The target is avidin-related protein 2 from chicken (Gallus gallus).

Target sequence: ARKCSLTGEWDNDLGSIMTIGAVNDNGEFDGTYITAVADNPGNITLSPLLGIQHKRASQPTFGFTVHWNFSESTSVFVGQCFVDRSGKEVLKTKWLQRLAVDDISDDWIATRVGNNDFTRQHTVEE

Starting minibinder: MEKEDYDFTVEVGGKKFHIEADATIVTYGNKKSYDFDVVIEVDGKKTTQHLHFEAKADDDNVLEQLVLSLFI

Folding the sequences together gives this model.
């Protein structure tokens, strides 16, 4: 059976790209993330990500944190790495983005919630 | 509980995205809670998302917040 590996380059078809490095013996990994929203011509930066996966399963669950370089916000993603019947790898995630607020009384406005699905970048897909 | 529909096009990174979003909105005092079911079409392909955020009831920038959330 084919294993789903997090290492490599992923996109979500909305212009976001993340790159995940090697997964160590503890299931830990790091990488970078670029979002389409942060893609102003003069302000493009890579944001670091850090995460961990379960190493036992062929389709591991994982979590990672993105430290956004373009804002005072932090996101967490939790998901699972799947291989479908055609052999295509998909990362299915849900995320929270926490925005910085100046005062605790504004805590209620500060968290956004969503999902993202990622597939592999490949040289033949355009 | 209120329902609102959004249908618009946005250009991000040189690509045009067609966005259809159905919002369920709960208003409580000066605050609103938004839950969106979104279909995004780009280059003939459709992607779906679910989003949630809070906003002030008099916020003029809900559409901008939706776009920022979609393209994370």
């Amino acid at each position: 059976a084919r294993k789903c590996s997090l290492t490599g380059e992923w996109d979500n078809d909305l212009g976001s790209i993340m790159t995940i490095g090697a997964v160590n013996d503890n299931g830990e990994f790091d990488g970078t993330y670029i979002t389409a929203v942060a893609d102003n011509p003069g302000n493009i930066t890579l944001s670091p990500l850090l995460g961990i996966q379960h190493k036992r399963a062929s389709q591991p669950t994982f979590g990672f944190t993105v430290h956004w370089n373009f804002s005072e916000s932090t996101s967490v993603f939790v998901g699972q790495c799947f291989v479908d019947r055609s052999g295509k790898e998909v990362l299915k995630t849900k995320w929270l983005q926490r925005l910085a607020v100046d005062d605790i009384s504004d805590d209620w406005i500060a968290t956004r919630v969503g999902n993202n699905d990622f597939t592999r970048q490949h040289t033949v897909e355009e | 509980m209120e329902k609102e529909d959004y249908d618009f096009t946005v250009e991000v990174g040189g690509k045009k995205f067609h966005i259809e979003a159905d919002a369920t909105i709960v208003t409580y005092g000066n605050k609103k809670s938004y839950d969106f079911d979104v279909v995004i079409e780009v280059d003939g392909k459709k992607t779906t998302q679910h989003l949630h955020f809070e906003a002030k009831a008099d916020d003029d920038n809900v559409l901008e917040q939706l776009v920022l959330s979609l393209f994370i």

All structures and outcomes here are computed predictions, and none has been measured.

The first candidate carries the binder mutations Lys31→Phe/His52→Gln/Leu68→Glu. In the starting design, our initial reference, Lys31 lies against target Trp108, His52 pairs its backbone with target Val113 and rests on it, and helix residue Leu68 grazes target Val37 and Arg112. Predicted affinity is lower. Phe31 reaches target Ile109 and Glu68 forms a salt bridge with target Arg112, while Gln52 keeps only the backbone pairing. The bridge may not repay the cost of taking a carboxylate out of water.

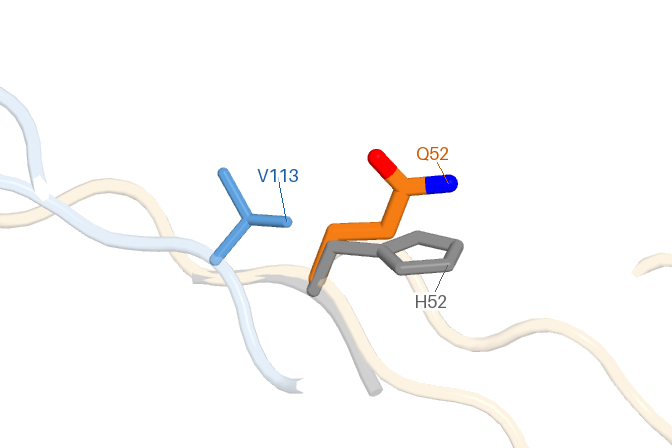
His52→Gln beside target Val113, with the old side chain gray, the new one orange and the target blue. Only one of the repeated predictions is pictured each time, with dashes for its possible hydrogen bonds; the text counts only contacts that most of the models share.

Phe17→Val/Leu68→Met/Phe71→Ile changes the lightly engaged Leu68 and two rings: Phe17 touches target Leu14, and Phe71, on the helix, covers target Leu14, Ala36 and Val37. Predicted affinity falls sharply. Val17 makes no lasting contact, Met68 only brushes target Arg112, and Ile71 retains just Val37. Removing both rings from this hydrophobic patch is the likely cause.

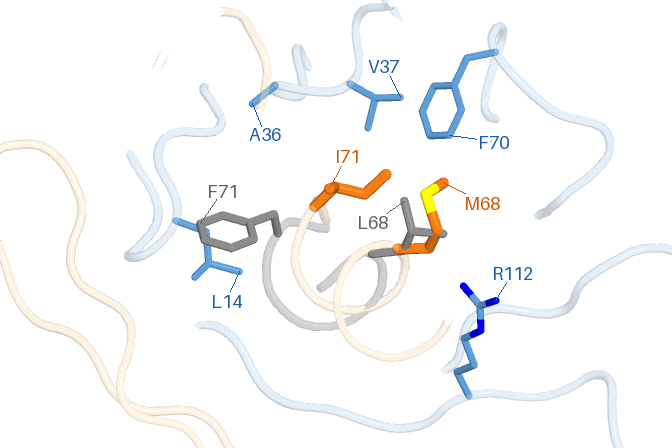
Phe71→Ile and Leu68→Met with target Leu14, Ala36, Val37, Phe70 and Arg112.

Glu54→Ser/Lys56→Tyr replaces two residues on the binder's fourth strand, both lying against target Trp108. The candidate is about level with the reference in predicted affinity. Both new residues keep that contact, and Tyr56 also meets target Ile109 and hydrogen-bonds to target Asp106. Losses along the strand, including the backbone bond from binder His50 to target Asn115, may cancel these gains.

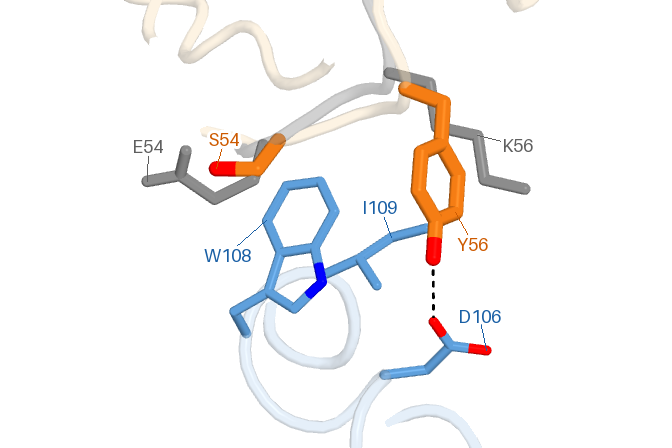
Lys56→Tyr and Glu54→Ser near target Asp106, Trp108 and Ile109.

In Lys31→Arg/Val42→Arg/Lys56→Tyr, both outgoing lysines touch target Trp108, while Val42, on the third strand, scarcely reaches target Asp13. Predicted affinity is higher, and this candidate becomes the reference. Arg31 stays on Trp108, Arg42 has no steady partner, and Tyr56 spans target Trp108 and Ile109. Broader nonpolar coverage could help, but Tyr56 brought no net gain alongside Ser54, so it cannot take the credit alone.

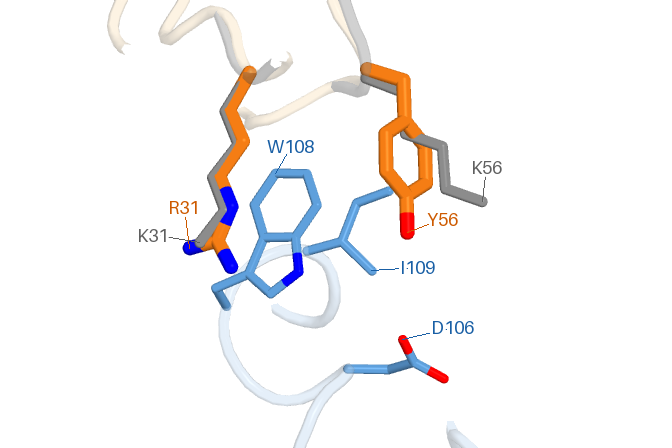
Lys56→Tyr and Lys31→Arg with target Asp106, Trp108 and Ile109.

Next comes Gln49→Gly/Tyr56→Val/Phe71→Val. Gln49 skims target Leu14 and Asn115, Tyr56 covers target Trp108 and Ile109, and Phe71 sits on the Leu14 patch, with backbone bonds to target Thr35 and Ala36. The result is a far lower predicted affinity. Val71 holds only Thr35 and Val37 of the target, Val56 loses Ile109, and Gly49 hardly makes contact. Binder Phe17 and Thr47 also leave Leu14, suggesting that the ring at 71 supports a whole cluster.

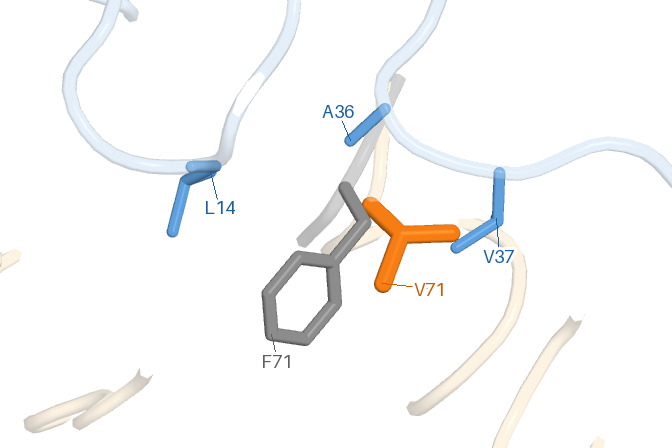
Phe71→Val against target Leu14, Ala36 and Val37.

Phe17→Tyr/Arg31→Lys/Phe53→Leu alters residues that rest on target Leu14, Trp108 and Arg112, respectively. Predicted affinity drops. Tyr17 stays on Leu14 and hydrogen-bonds to its backbone, and Lys31 still meets Trp108, but Leu53 nearly loses Arg112. A flat ring suits arginine's planar, charged end, so losing Phe53 is a plausible cause, although the change at 31 may contribute.

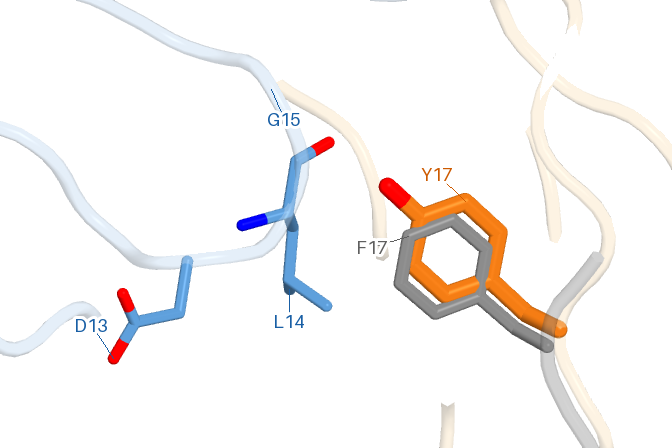
Phe17→Tyr beside target Asp13, Leu14 and Gly15.

His50→Thr/His52→Trp/Tyr56→Lys runs along the fourth strand, where the histidines bond through their backbones to target Asn115 and Val113, and Tyr56 lies over target Trp108 and Ile109. Predicted affinity hardly moves. Both backbone bonds survive and Thr50 adds a bond to Asn115, while Lys56 gives up Ile109. Because backbone bonding needs no particular side chain, this strand may tolerate considerable variety.

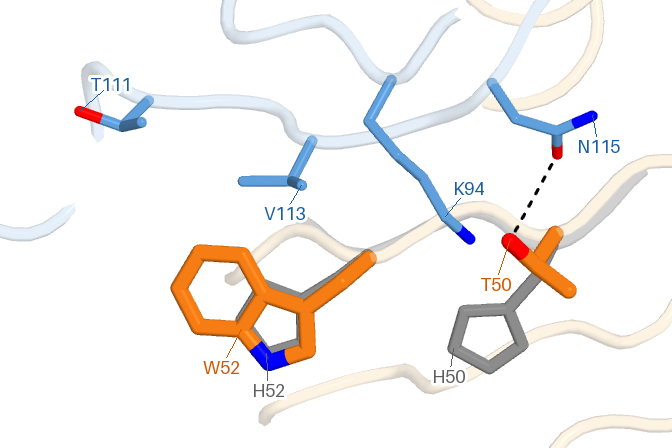
His50→Thr and His52→Trp with target Lys94, Thr111, Val113 and Asn115.

Phe17→Tyr/Glu54→Ser revisits the ring on target Leu14 and the glutamate now touching target Trp108 and Ile109. There is no appreciable change in predicted affinity. Tyr17 keeps Leu14, and Ser54 keeps Trp108 alone. Either ring appears to serve at 17, which points to position 53 or 31 as the source of the earlier drop with Tyr17.

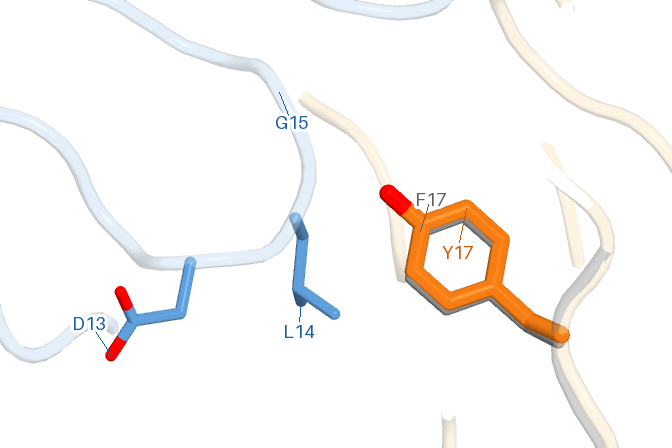
Phe17→Tyr and the target stretch Asp13, Leu14 and Gly15.

Leu51→Val/Glu54→Ser/Tyr56→Gly shortens one side chain that touches target Trp95 and two that touch target Trp108 and Ile109. Predicted affinity stays about the same. Val51 leaves Trp95, Ser54 remains on Trp108, and Gly56 has only glancing contact. Binder Ser69 now meets Trp95, perhaps compensating, and the ring at 56 seems dispensable here.

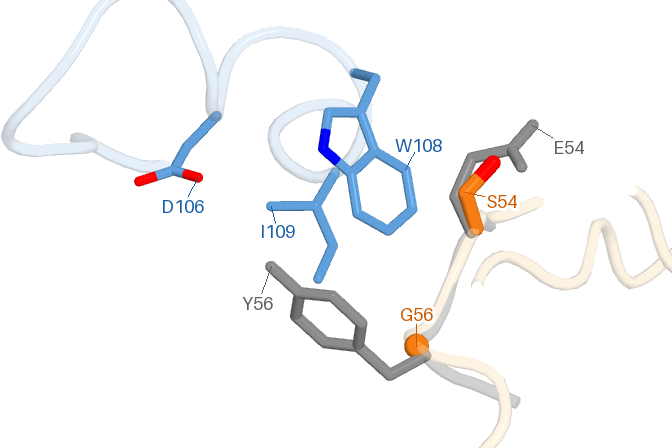
Tyr56→Gly and Glu54→Ser near target Asp106, Trp108 and Ile109.

Consider His52→Trp/Tyr56→Trp/Ser69→Val. In the reference, His52 lies on target Val113, Tyr56 on target Trp108 and Ile109, and helix residue Ser69 just reaches target Trp95 and Arg112. This candidate has lower predicted affinity. The new tryptophans preserve the old contacts, and Val69 presses on both its neighbours, but binder Ile72 loses Trp95 and binder Gln65 its bond to Arg112. The branched valine may crowd the helix end, though its effect is not isolated.

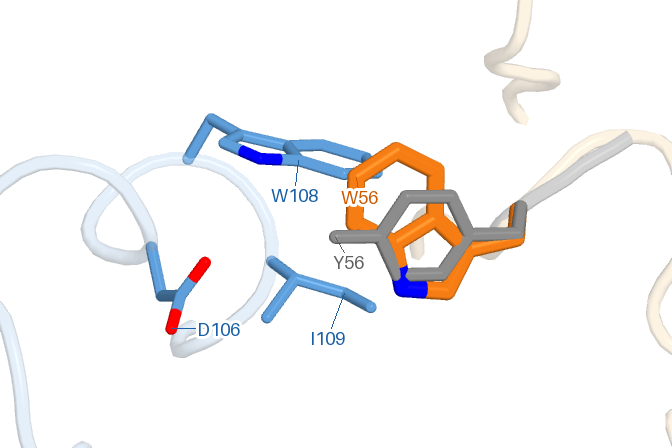
Tyr56→Trp beside target Asp106, Trp108 and Ile109.

Arg31→Val/Phe71→Trp exchanges the arginine on target Trp108 and the ring over target Leu14, Ala36 and Val37. Predicted affinity is much lower. Val31 touches target Trp108 and Ile109. Trp71 hydrogen-bonds to the backbone of Leu14 but no longer nestles against it, and binder Phe17 and Thr47 lose it too. The larger ring probably disrupts the cluster, so being aromatic may not be enough.

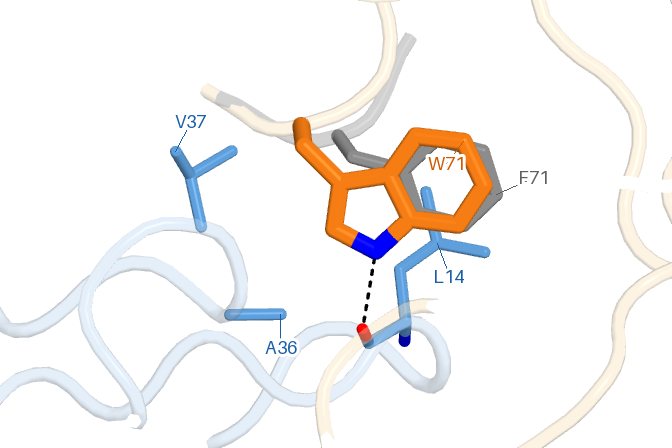
Phe71→Trp with target Leu14, Ala36 and Val37.

In Arg31→Leu/His52→Glu/Glu54→Phe, the outgoing arginine and glutamate both touch target Trp108, and the histidine rests on target Val113. A slight decline in predicted affinity follows. Leu31 and Phe54 keep their predecessors' contacts, Glu52 retains only the backbone pairing, and binder Tyr56 and Gln65 slip off target Trp108 and Arg112, respectively. The added hydrophobic groups may simply compete for the same tryptophan.

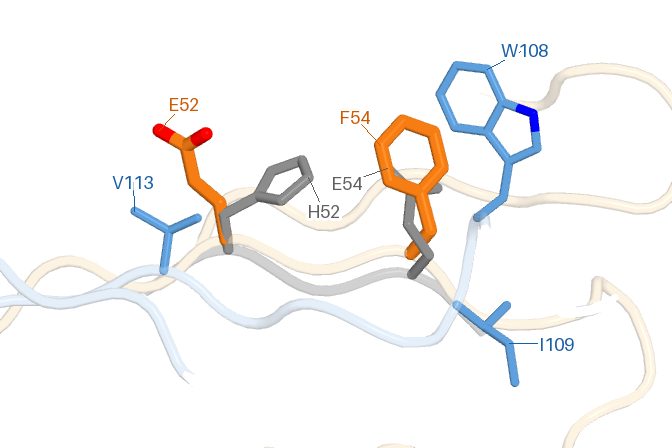
His52→Glu and Glu54→Phe with target Trp108, Ile109 and Val113.

His50→Thr/Leu51→Ile/Ser69→Ala involves His50, backbone-bonded to target Asn115, Leu51, against target Trp95, and Ser69, at the fringe of target Trp95 and Arg112. Predicted affinity is slightly higher, making this the new reference. Thr50 bonds to Asn115 through its side chain, Ile51 keeps Trp95, and Ala69 remains peripheral. The contacts explain little, but threonine and isoleucine favor strands and alanine favors helices, so the fold may be steadier.

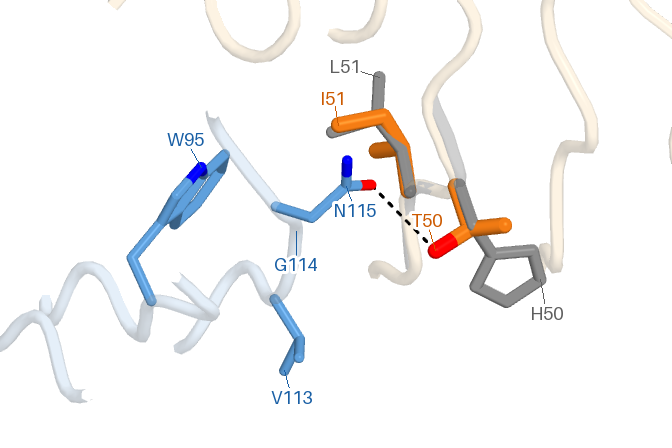
His50→Thr and Leu51→Ile beside target Trp95, Val113, Gly114 and Asn115.

Ile40→Val/Ile51→Val/His52→Trp changes residues in contact with target Leu14, Trp95 and Val113, in that order. Predicted affinity is essentially unchanged. Val40 and Trp52 keep their partners, while Val51 withdraws from Trp95 and binder Ala69 closes in on it. As with the earlier Val51 candidate, position 69 may make up for the shorter side chain.

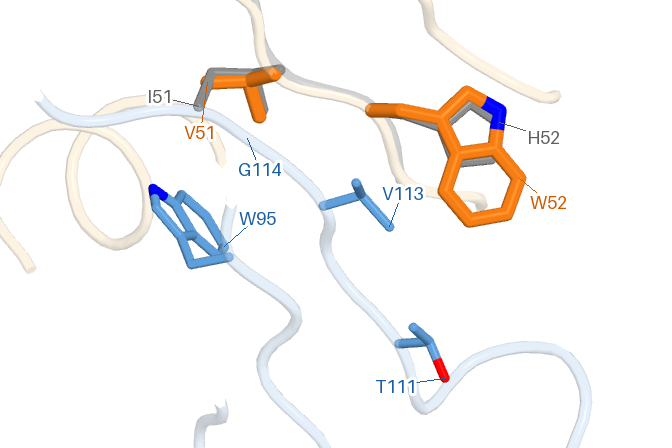
His52→Trp and Ile51→Val with target Trp95, Thr111, Val113 and Gly114.

With Arg31→Asp/His52→Tyr/Phe71→Ile, the residues replaced lie on target Trp108, target Val113 and the target's Leu14 patch. Predicted affinity ends up far below that of the reference. Asp31 and Tyr52 maintain their contacts, but Ile71 touches only Val37 of the patch, while its backbone bonds to target Ser16. Isoleucine probably cannot cover the surface as the flat phenyl ring does.

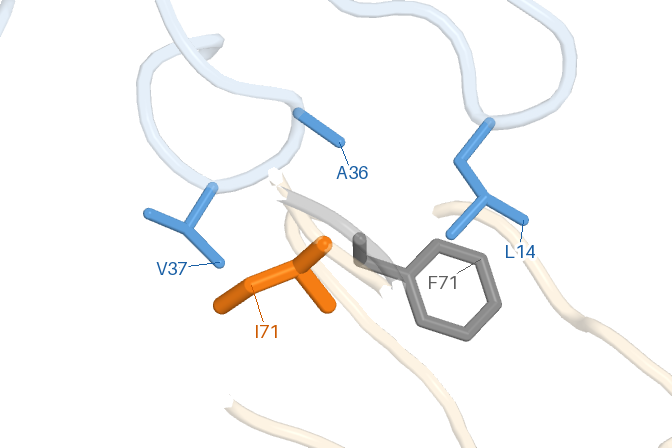
Phe71→Ile against target Leu14, Ala36 and Val37.

Ile51→Leu/Tyr56→Lys restores two starting residues, replacing the isoleucine on target Trp95 and the tyrosine on target Trp108 and Ile109. The two designs are comparable in predicted affinity. Leu51 holds Trp95, and Lys56 holds Trp108 without Ile109. This suggests that neither Ile51 nor Tyr56 alone explains the earlier gains.

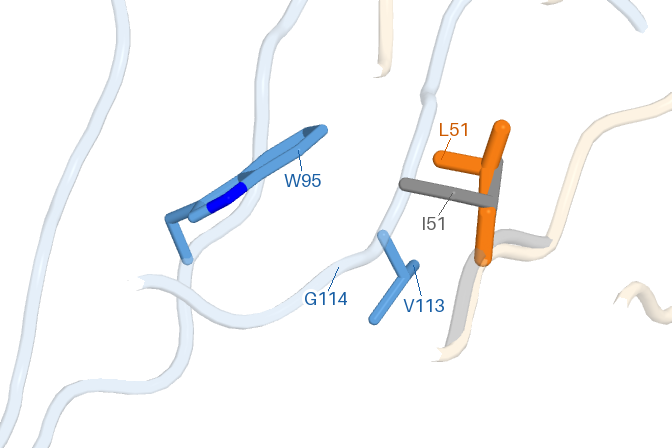
Ile51→Leu near target Trp95, Val113 and Gly114.

Gln49→His/Glu54→Val replaces a glutamine loosely adjoining target Leu14, Asn115 and Asn116, and the glutamate on target Trp108. Predicted affinity holds roughly steady. His49 is still only marginally engaged and Val54 stays on Trp108, while binder Thr50 switches its hydrogen bond from target Asn115 to Lys94. The exchange appears to be an even one.

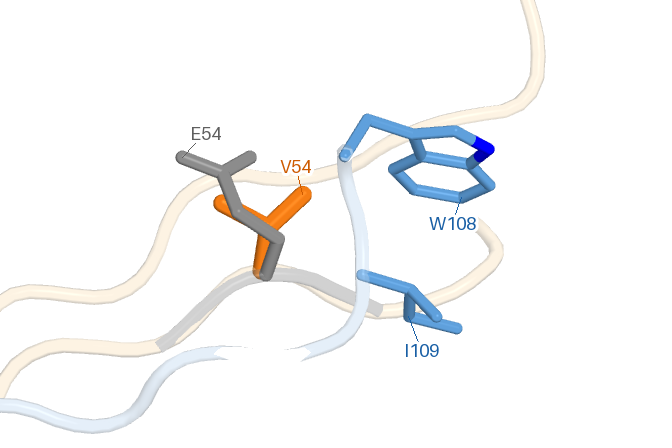
Glu54→Val beside target Trp108 and Ile109.

Gln49→Lys/Glu54→Ser acts on the same pair, the glutamine at the edge of target Leu14, Asn115 and Asn116 and the glutamate against target Trp108. Predicted affinity edges higher, and both mutations are kept. Lys49 lies along Leu14 and hydrogen-bonds to Asn116 and the backbone of Asn115, while Ser54 stays on Trp108. Since earlier candidates with Ser54 were neutral, the likelier contributor is lysine, with its long nonpolar stem and hydrogen-donating tip.

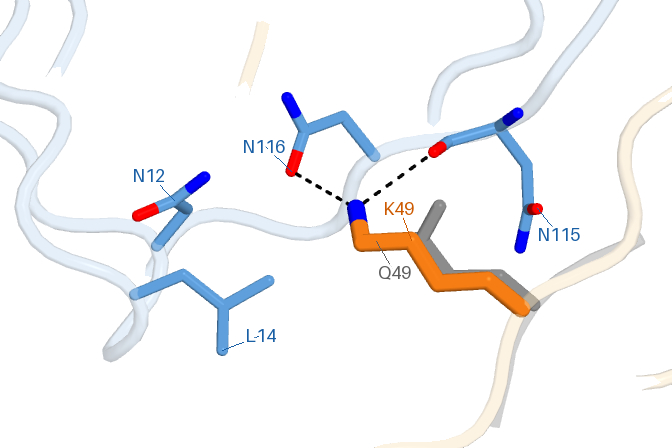
Gln49→Lys with target Asn12, Leu14, Asn115 and Asn116.

This last candidate is the best overall, with far higher predicted affinity than the start. It carries Lys31→Arg/Val42→Arg/Gln49→Lys/His50→Thr/Leu51→Ile/Glu54→Ser/Lys56→Tyr/Ser69→Ala.

Final minibinder: MEKEDYDFTVEVGGKKFHIEADATIVTYGNRKSYDFDVVIERDGKKTTKTIHFSAYADDDNVLEQLVLALFI

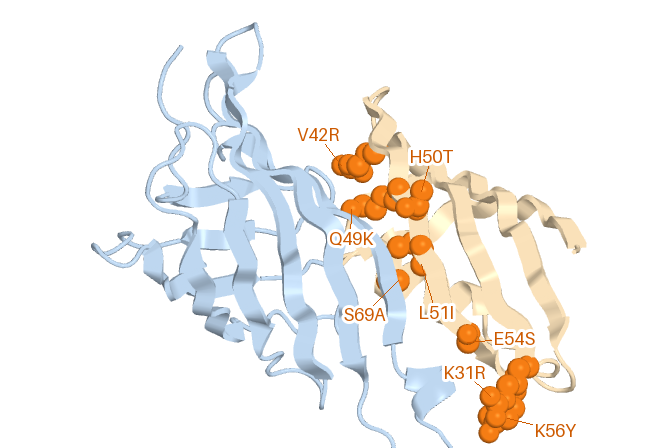
The final complex, with the target pale blue, the binder pale orange and side chains that differ from the start as orange spheres.

Above all, the predictions favor phenylalanine at binder position 71, on the target's hydrophobic patch around Leu14 and Val37. Every candidate with isoleucine, valine or tryptophan there has far lower predicted affinity, although each carries other mutations too. Around Leu14, the favored binder also has phenylalanine or tyrosine at 17, an aliphatic residue at 40, and a lysine at 49 that reaches target Asn115 and Asn116. Binder Ile72, never varied, rests against target Trp68 and Trp95.

The predictions also favor a fourth strand whose backbone bonds to target Val113 and Asn115, with an aliphatic residue at 51, phenylalanine at 53 against target Arg112, and a small residue nearby at helix position 69. Around target Trp108, binder Arg31, Ser54 and Tyr56 serve well, though 54 and 56 accept varied side chains. Candidates that replace Arg31, put glutamate at 68 or put valine at 69 all fare worse, always in combination, so these are changes to treat with caution. The main thing to avoid is trading coverage of target Leu14 for extra hydrogen bonds or salt bridges elsewhere.